The target is a DUF6922 domain-containing protein from the Parcubacteria group.

Target sequence: MQKLPQIFKSILWAHDFDKCDPEKMKKTIIIQALSYGTLDHWNWIRSFYGDAEITNILSSVPMTEIRSKTRALIETIFNFNDWNYAPRGSK

Starting nanobody, numbered sequentially along the chain: QVQLVESGGGSAQPGGSLRLSCAVSGSISSDQLMGWFRQAPGKQRELVARILEALGFTNYADSVKGRFTISRDNGWNTVYLQSNSLKPEDSAVYYCNVILFGGRMEDYDEYWGQGTQVTVSS

In silico complex, binder last:
């Protein structure tokens, strides 16, 4: 199956990298790349998942899971502004 | 220290063309998100076009799509806006915008030019 590029090891610190499956961990990978990633991380997730899937994931998580400084870049690059304002996760 | 020098503005007839340039001064070693915004009197500033070659990203406002083309030079420090089929509605001050990344995307600085006037006769 497809393997996650080695550049993701540094931003998936809470996981066993050798067991990360890009299809099963889509949400975690996208959130970590958008919050802590480099241009290479952003390029890879756009190529692999596509902008539509990335924006779908973004609308499904609390806005506070994304670092505030990158939110403006996300709005520009992905043409996205449908943030979820439930920072407590309603739990 | 990053400075943006815009040029190429001026007057045009409807249907005419102008080529805007924005040169980024200083030593820049990272990829940049570069682009153009415009603001007409009494209106909010709006995106015209942006490019980030490292992501294969270009974006155009619907109002300029097919008429305007954003590009950059071989040296990566100049961005151009080729503005064809100009309309009176394109009259505005055009601003260059550059975002420089320090490594991680969250580590960025944003810069704006002083603006260059584009006036298309009605």
């Amino acid at each position: 199956m497809q393997k996650l590029p080695q550049i993701f090891k540094s931003i998936l610190w809470a996981h066993d990298f050798d067991k990360c499956d890009p299809e099963k961990m889509k949400k975690t990978i996208i959130i970590q790349a958008l919050s802590y990633g480099t241009l290479d991380h952003w390029n890879w997730i756009r190529s692999f998942y596509g902008d539509a899937e990335i924006t779908n994931i973004l609308s499904s998580v609390p806005m506070t899971e994304i670092r505030s400084k990158t939110r403006a870049l996300i709005e520009t690059i992905f043409n996205f502004n449908d943030w979820n304002y439930a920072p407590r996760g309603s739990k | 220290q990053v400075q943006l020098v815009e040029s190429g503005g001026g007057s045009a007839q409807p249907g005419g063309s102008l080529r805007l340039s924005c040169a980024v001064s200083g030593s820049i070693s990272s990829d940049q998100l570069m682009g153009w915004f415009r603001q007409a009197p009494g209106k909010q500033r709006e995106l015209v076009a942006r490019i980030l070659e490292a992501l294969g990203f270009t974006n155009y406002a619907d109002s300029v799509k097919g008429r305007f083309t954003i590009s950059r030079d071989n040296g990566w420090n100049t961005v151009y806006l080729q503005s064809n089929s100009l309309k009176p509605e394109d009259s505005a001050v055009y601003y260059c915008n550059v975002i420089l990344f320090g490594g991680r995307m969250e580590d960025y600085d944003e810069y704006w030019g002083q603006g260059t006037q584009v006036t298309v006769s009605s």

All structures, and every gain, loss or tie described here, are computed estimates rather than measurements.

## Candidate 1

The binder replacements L55->Q and R104->Y rank far lower than the starting design. Originally, L55 in CDR2 lies against target L39, W42, N43 and I77, with its backbone hydrogen-bonded to target R46, while R104 in CDR3 rests on target Y36. The candidate yields no reliable pose, so its contacts cannot be compared. Polar glutamine may suit the largely hydrophobic patch poorly, but either replacement could be responsible.

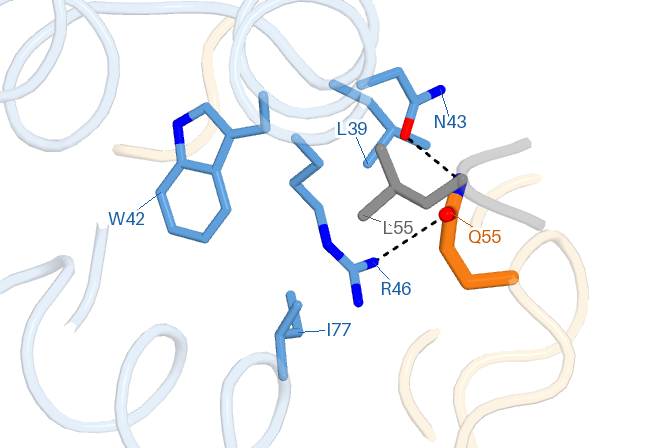
L55->Q beside target L39, W42, N43, R46 and I77, with the old side chain gray, the new one orange and the target's residues blue. Throughout, dashed lines are the polar contacts of just the one model drawn; the discussion ignores those that don't recur across predictions.

## Candidate 2

With F57->L in CDR2, predicted affinity is essentially unchanged. Leucine covers target I77 as phenylalanine does, suggesting that this contact needs no aromatic ring. Binder R104 gains a hydrogen bond to the backbone of target Y36, and binder M105 reaches target L73, without evident benefit. The starting design remains the current lead.

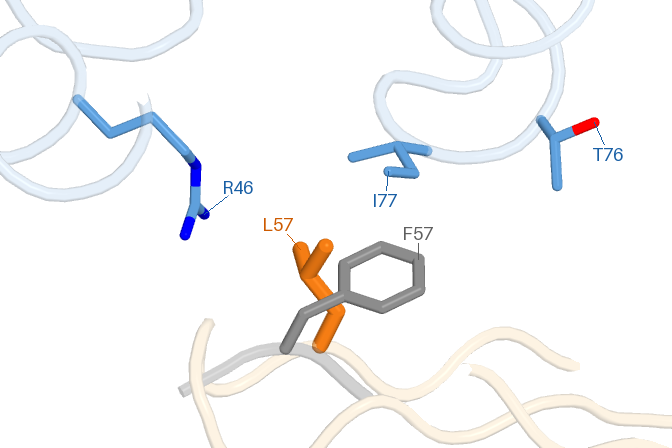
F57->L near target R46, T76 and I77.

## Candidate 3

The CDR3 replacement E106->A scores above the starting design. Glutamate forms a salt bridge with target R67, whereas alanine only grazes target L34, S35, K69 and T70. Binder M105 also gains contact with target L73. A salt bridge need not repay the cost of stripping water from its charges, and a small neutral residue may fit this spot more easily. This candidate becomes the current lead.

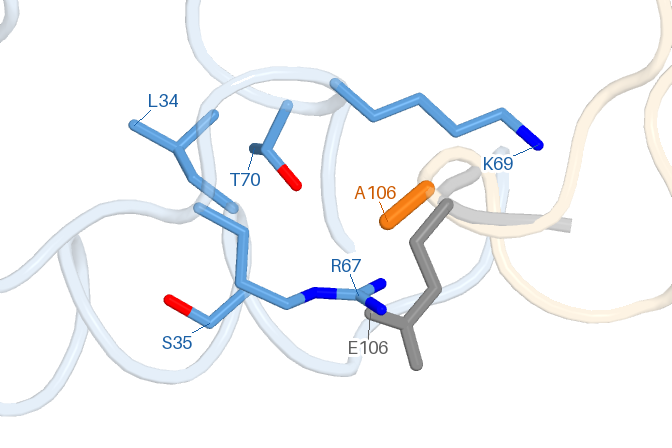
E106->A among target L34, S35, R67, K69 and T70.

## Candidate 4

Computed binding goes down sharply with F101->L, D107->T and Y108->V, all in CDR3. Binder Y108 normally hydrogen-bonds to target K69 and lies against K69 and L73; valine holds none of these contacts. Binder L101 still meets target L73, and T107 picks up hydrogen bonds to the K69 backbone. However, binder M105 loses its backbone pairing with target G37, suggesting a wider disturbance of the loop. All three replacements are dropped.

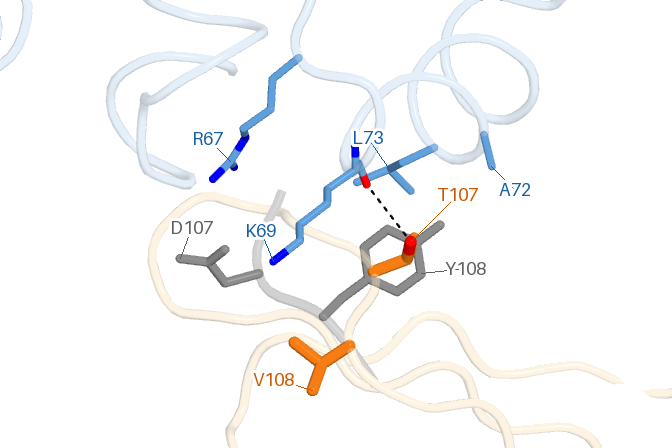
Y108->V and D107->T near target R67, K69, A72 and L73.

## Candidate 5

Combining L55->E with A106->S ranks lower than the current lead. Glutamate makes no lasting contact where leucine meets target L39, N43 and I77, and neighboring binder A54 also loses its hold. Serine, like alanine, only brushes the target. A charge facing a hydrophobic patch is the likelier cause, and the pair is discarded.

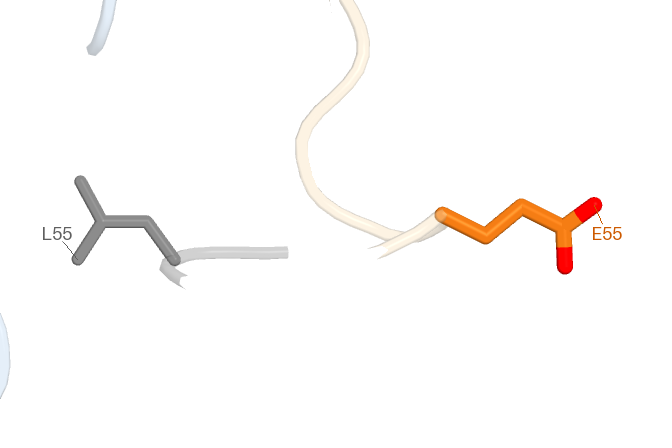
L55->E, with the old binder laid onto the new pose and no target residue close enough to draw.

## Candidate 6

Predicted affinity increases with A54->G in CDR2 plus I99->L and G103->S in CDR3. Glycine gives up alanine's contact with target L39 but retains the backbone hydrogen bond to target N43. Binder L99 now skims target L73, and S103 stays at the fringe of target T38. These small shifts do not explain the gain or single out a replacement. All three enter the current lead.

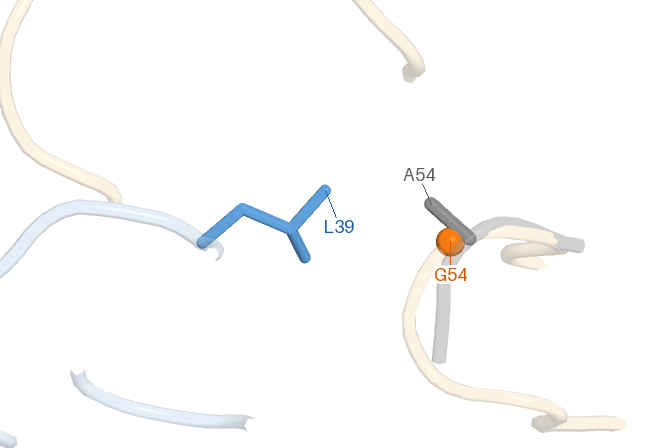
A54->G beside target L39.

## Candidate 7

The pair G54->V and L99->F scores below the current lead and is set aside. Valine contacts target L39 and phenylalanine presses more fully on target L73, but the backbone hydrogen bond from binder position 54 to target N43 disappears. A branched side chain may restrict a backbone shape that glycine and alanine both allow.

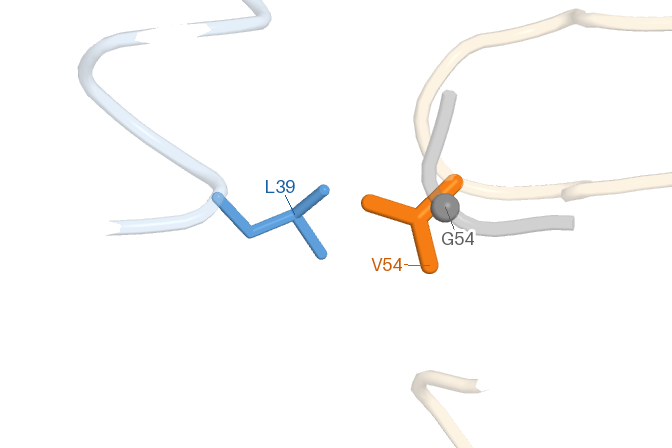
G54->V beside target L39.

## Candidate 8

Together, R50->K, G54->R and F101->A rank far lower. In CDR2, lysine preserves the contact with target T76, while R54 trades the hydrogen bond to target N43 for contact with L39 and a salt bridge to D40. Alanine no longer reaches target L73, which binder F101 covers. The new charge pair apparently cannot offset these losses, and the current lead stands.

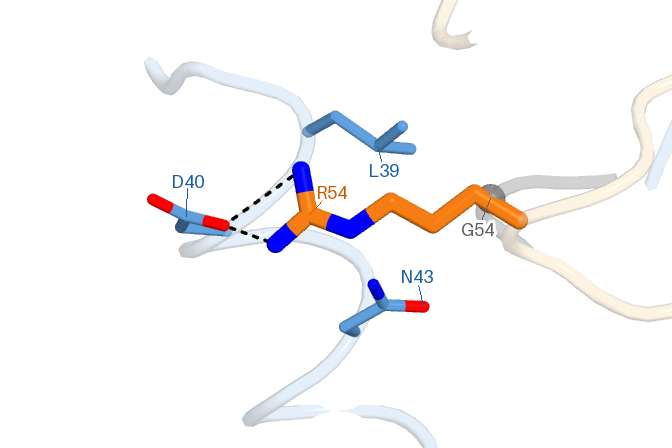
G54->R near target L39, D40 and N43.

## Candidate 9

Computed binding holds level with L33->M in CDR1 and F57->I. Methionine settles against target T76 and I77, extending leucine's marginal contact. Isoleucine keeps target I77 but gives up T76, and binder M105 leaves target L73. The gains and losses may cancel; neither replacement is adopted here.

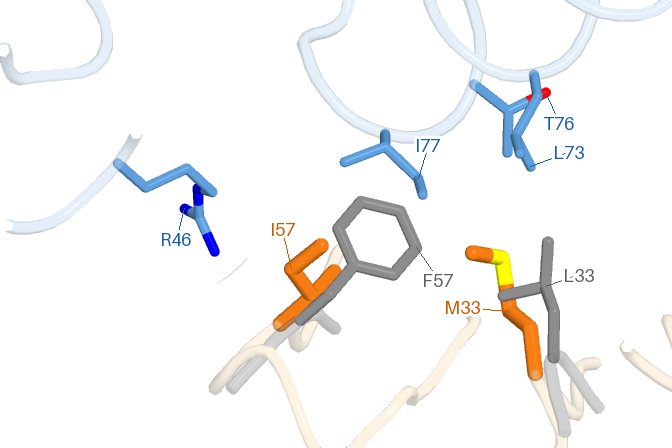
F57->I and L33->M near target R46, L73, T76 and I77.

## Candidate 10

With L33->I, L55->Y and R104->F, predicted affinity decreases steeply. Binder I33 meets target I77 and F104 stays on target Y36. Y55, however, retains only target N43 of leucine's partners, and binder G54 loses its hydrogen bond. Tyrosine's ring may be too bulky to seat as leucine does. The current lead is kept.

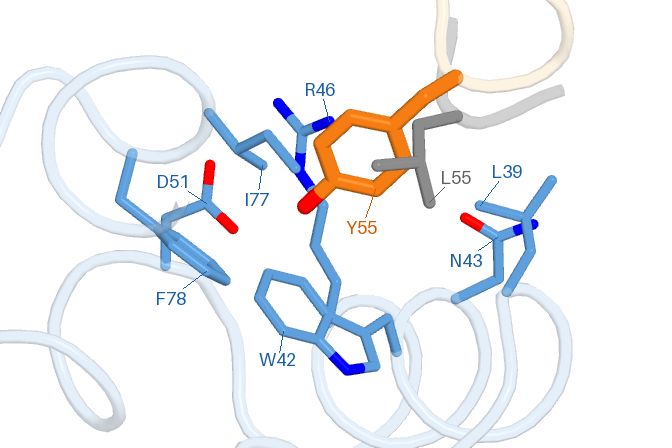
L55->Y near target L39, W42, N43, R46 and I77.

## Candidate 11

The set L33->V, L52->I and Y108->H scores far below the current lead and is rejected. No dependable pose emerges, so the cause is uncertain. Binder L33 and the CDR2 residue L52 have only light contacts to lose, which makes the removal of Y108 from target K69 and L73 the main suspect.

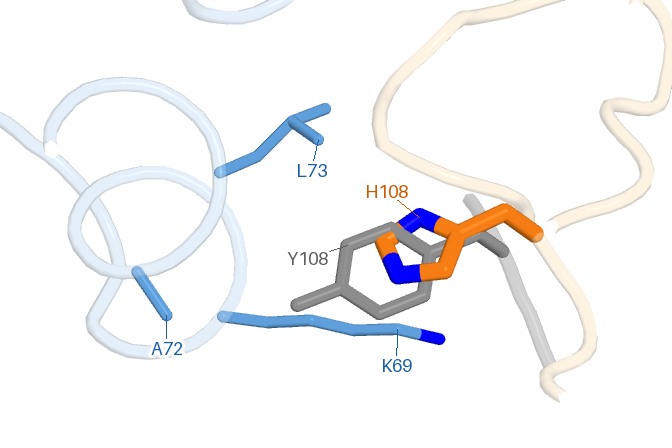
Y108->H near target K69, A72 and L73.

## Candidate 12

Computed binding goes down markedly with L55->I, R104->P and Y108->H. Isoleucine keeps most of leucine's contacts but misses target W42. Histidine remains at target K69, yet loses one hydrogen bond and the contact with L73. Proline meets target Y36 and G37, although its rigidity may strain CDR3. Several modest defects could be adding up, and none of the replacements is retained.

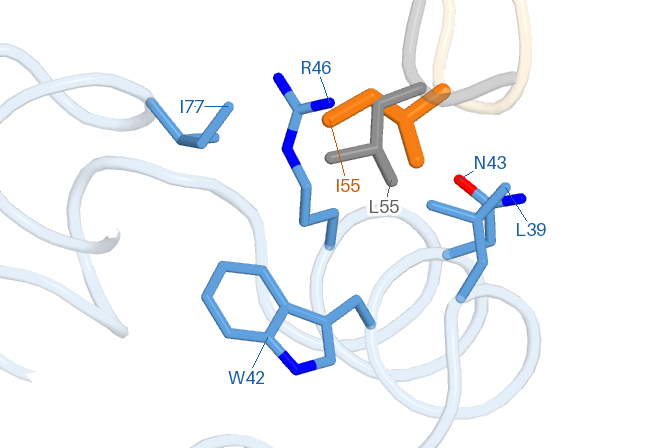
L55->I near target L39, W42, N43, R46 and I77.

## Candidate 13

The CDR3 replacements L99->F, A106->L and Y108->I also rank far lower, leaving the current lead in place. Binder F99 only grazes target A72. I108 keeps target K69 and L73 but lacks one of tyrosine's hydrogen bonds. L106 meets target Y36 and R67 instead of T70, while binder R104 loses target Y36 and M105 loses target T38. The larger residue at 106 may displace its neighbors.

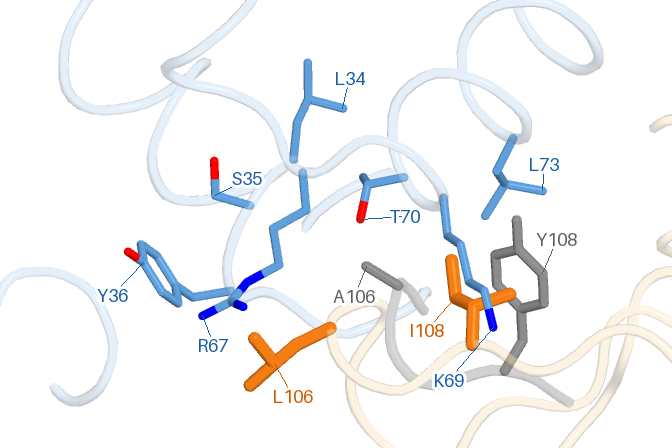
Y108->I and A106->L near target Y36, R67, K69, T70 and L73.

## Candidate 14

Predicted affinity stays about the same with L33->M, F57->L and D107->N. Methionine again covers target T76 and I77, leucine holds I77 alone, and asparagine gives up a faint contact with target R67. These binder positions appear tolerant of such replacements, but the current lead does not change.

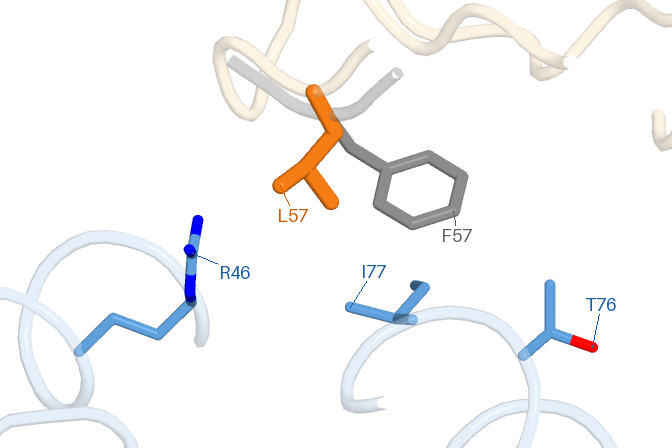
F57->L near target R46, T76 and I77.

## Candidate 15

The combination of F57->D and F101->I scores far below the current lead. Aspartate forms a salt bridge with target R46 but abandons T76 and I77. Binder L55 loses target W42 and its own hydrogen bond to R46, while I101 falls away from target L73. Hydrophobic contact thus erodes in both loops, probably outweighing the charge pair. Both replacements are discarded.

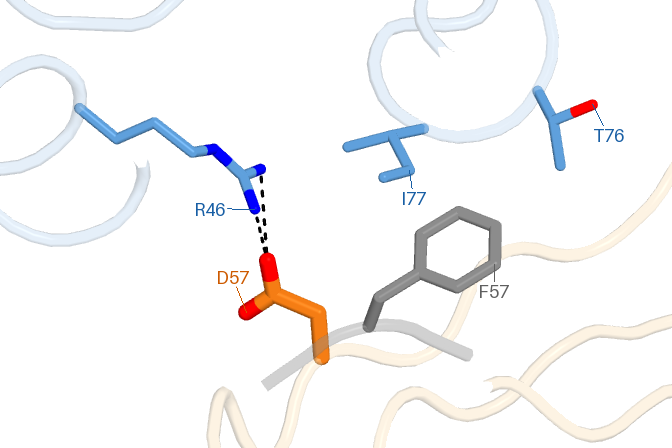
F57->D near target R46, T76 and I77.

## Candidate 16

With G54->Y and L55->D, computed binding goes down by a wide margin. Tyrosine lies against target L39 and N43 but loses the backbone hydrogen bond. Aspartate, like glutamate earlier, finds no stable partner, and binder F57 lifts off target T76 and I77. Charge at 55 again seems to unseat CDR2, so the current lead stays.

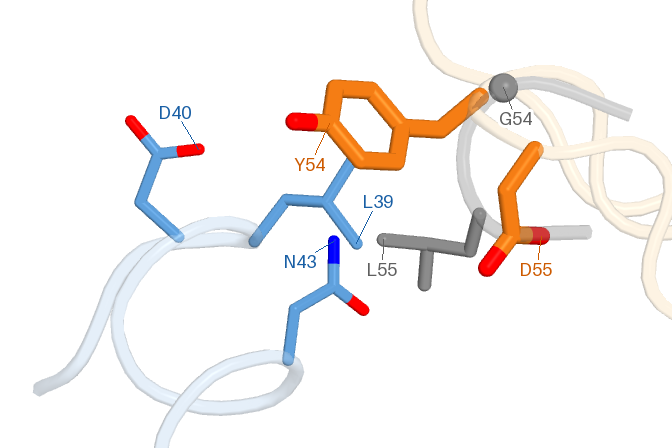
L55->D and G54->Y near target L39, D40 and N43, with the old binder laid onto the new pose.

## Candidate 17

The CDR2 pair L52->Y and F57->I ranks higher than the current lead. Binder L52 only brushes target I77, whereas the larger tyrosine rests on target L39. Isoleucine keeps I77 and gives up T76, and binder M105 leaves target L73. Because F57->I appears in an earlier neutral pair, Y52 is the likelier source of the gain, though it is never tested alone. Both replacements are kept.

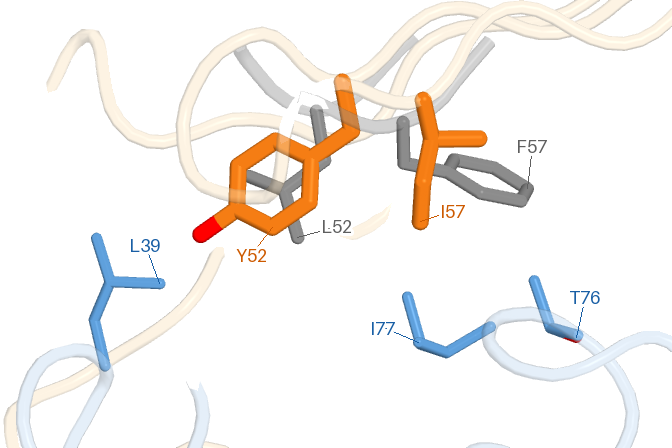
F57->I and L52->Y near target L39, T76 and I77.

## What the predictions favor

Candidate 17 is the best design overall, ranking far higher than the start with a confidently modelled interface. It carries L52->Y, A54->G, F57->I, I99->L, G103->S and E106->A.

Final sequence: QVQLVESGGGSAQPGGSLRLSCAVSGSISSDQLMGWFRQAPGKQRELVARIYEGLGITNYADSVKGRFTISRDNGWNTVYLQSNSLKPEDSAVYYCNVLLFGSRMADYDEYWGQGTQVTVSS

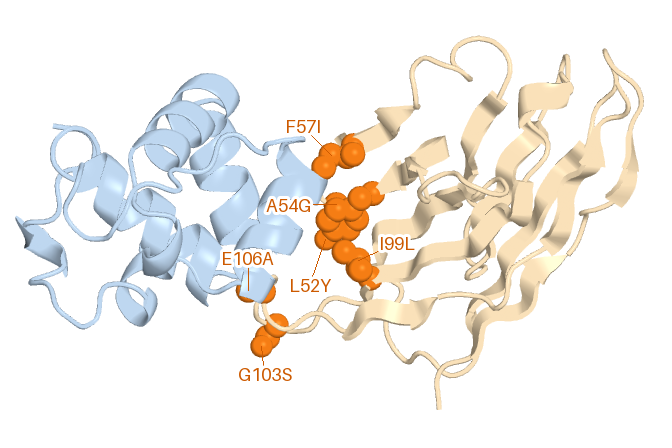
The final complex, with the target pale blue, the binder pale orange and side chains that differ from the start as orange spheres.

The predictions favor hydrophobic coverage supported by backbone hydrogen bonds. In CDR2, leucine at 55 fills the patch formed by target L39, W42, N43 and I77. A small residue at 54 preserves the bond to target N43, tyrosine at 52 covers target L39, and phenylalanine, leucine or isoleucine at 57 covers target I77. Binder L33 and R50 flank these contacts on target T76.

In CDR3, the favored arrangement has F101 on target L73, R104 on target Y36, and M105 across target T38, L39 and W42, its backbone paired with G37. Alanine suits position 106 beside target T70, and tyrosine at 108 supplies both hydrogen bonding to target K69 and contact with L73.

Every candidate that replaces binder L55, F101 or Y108 ranks lower, although always in combination with other changes. The predictions argue against charge at binder 55 or 57, bulk at 54 or 106, and salt bridges gained at the expense of hydrophobic packing or backbone hydrogen bonds.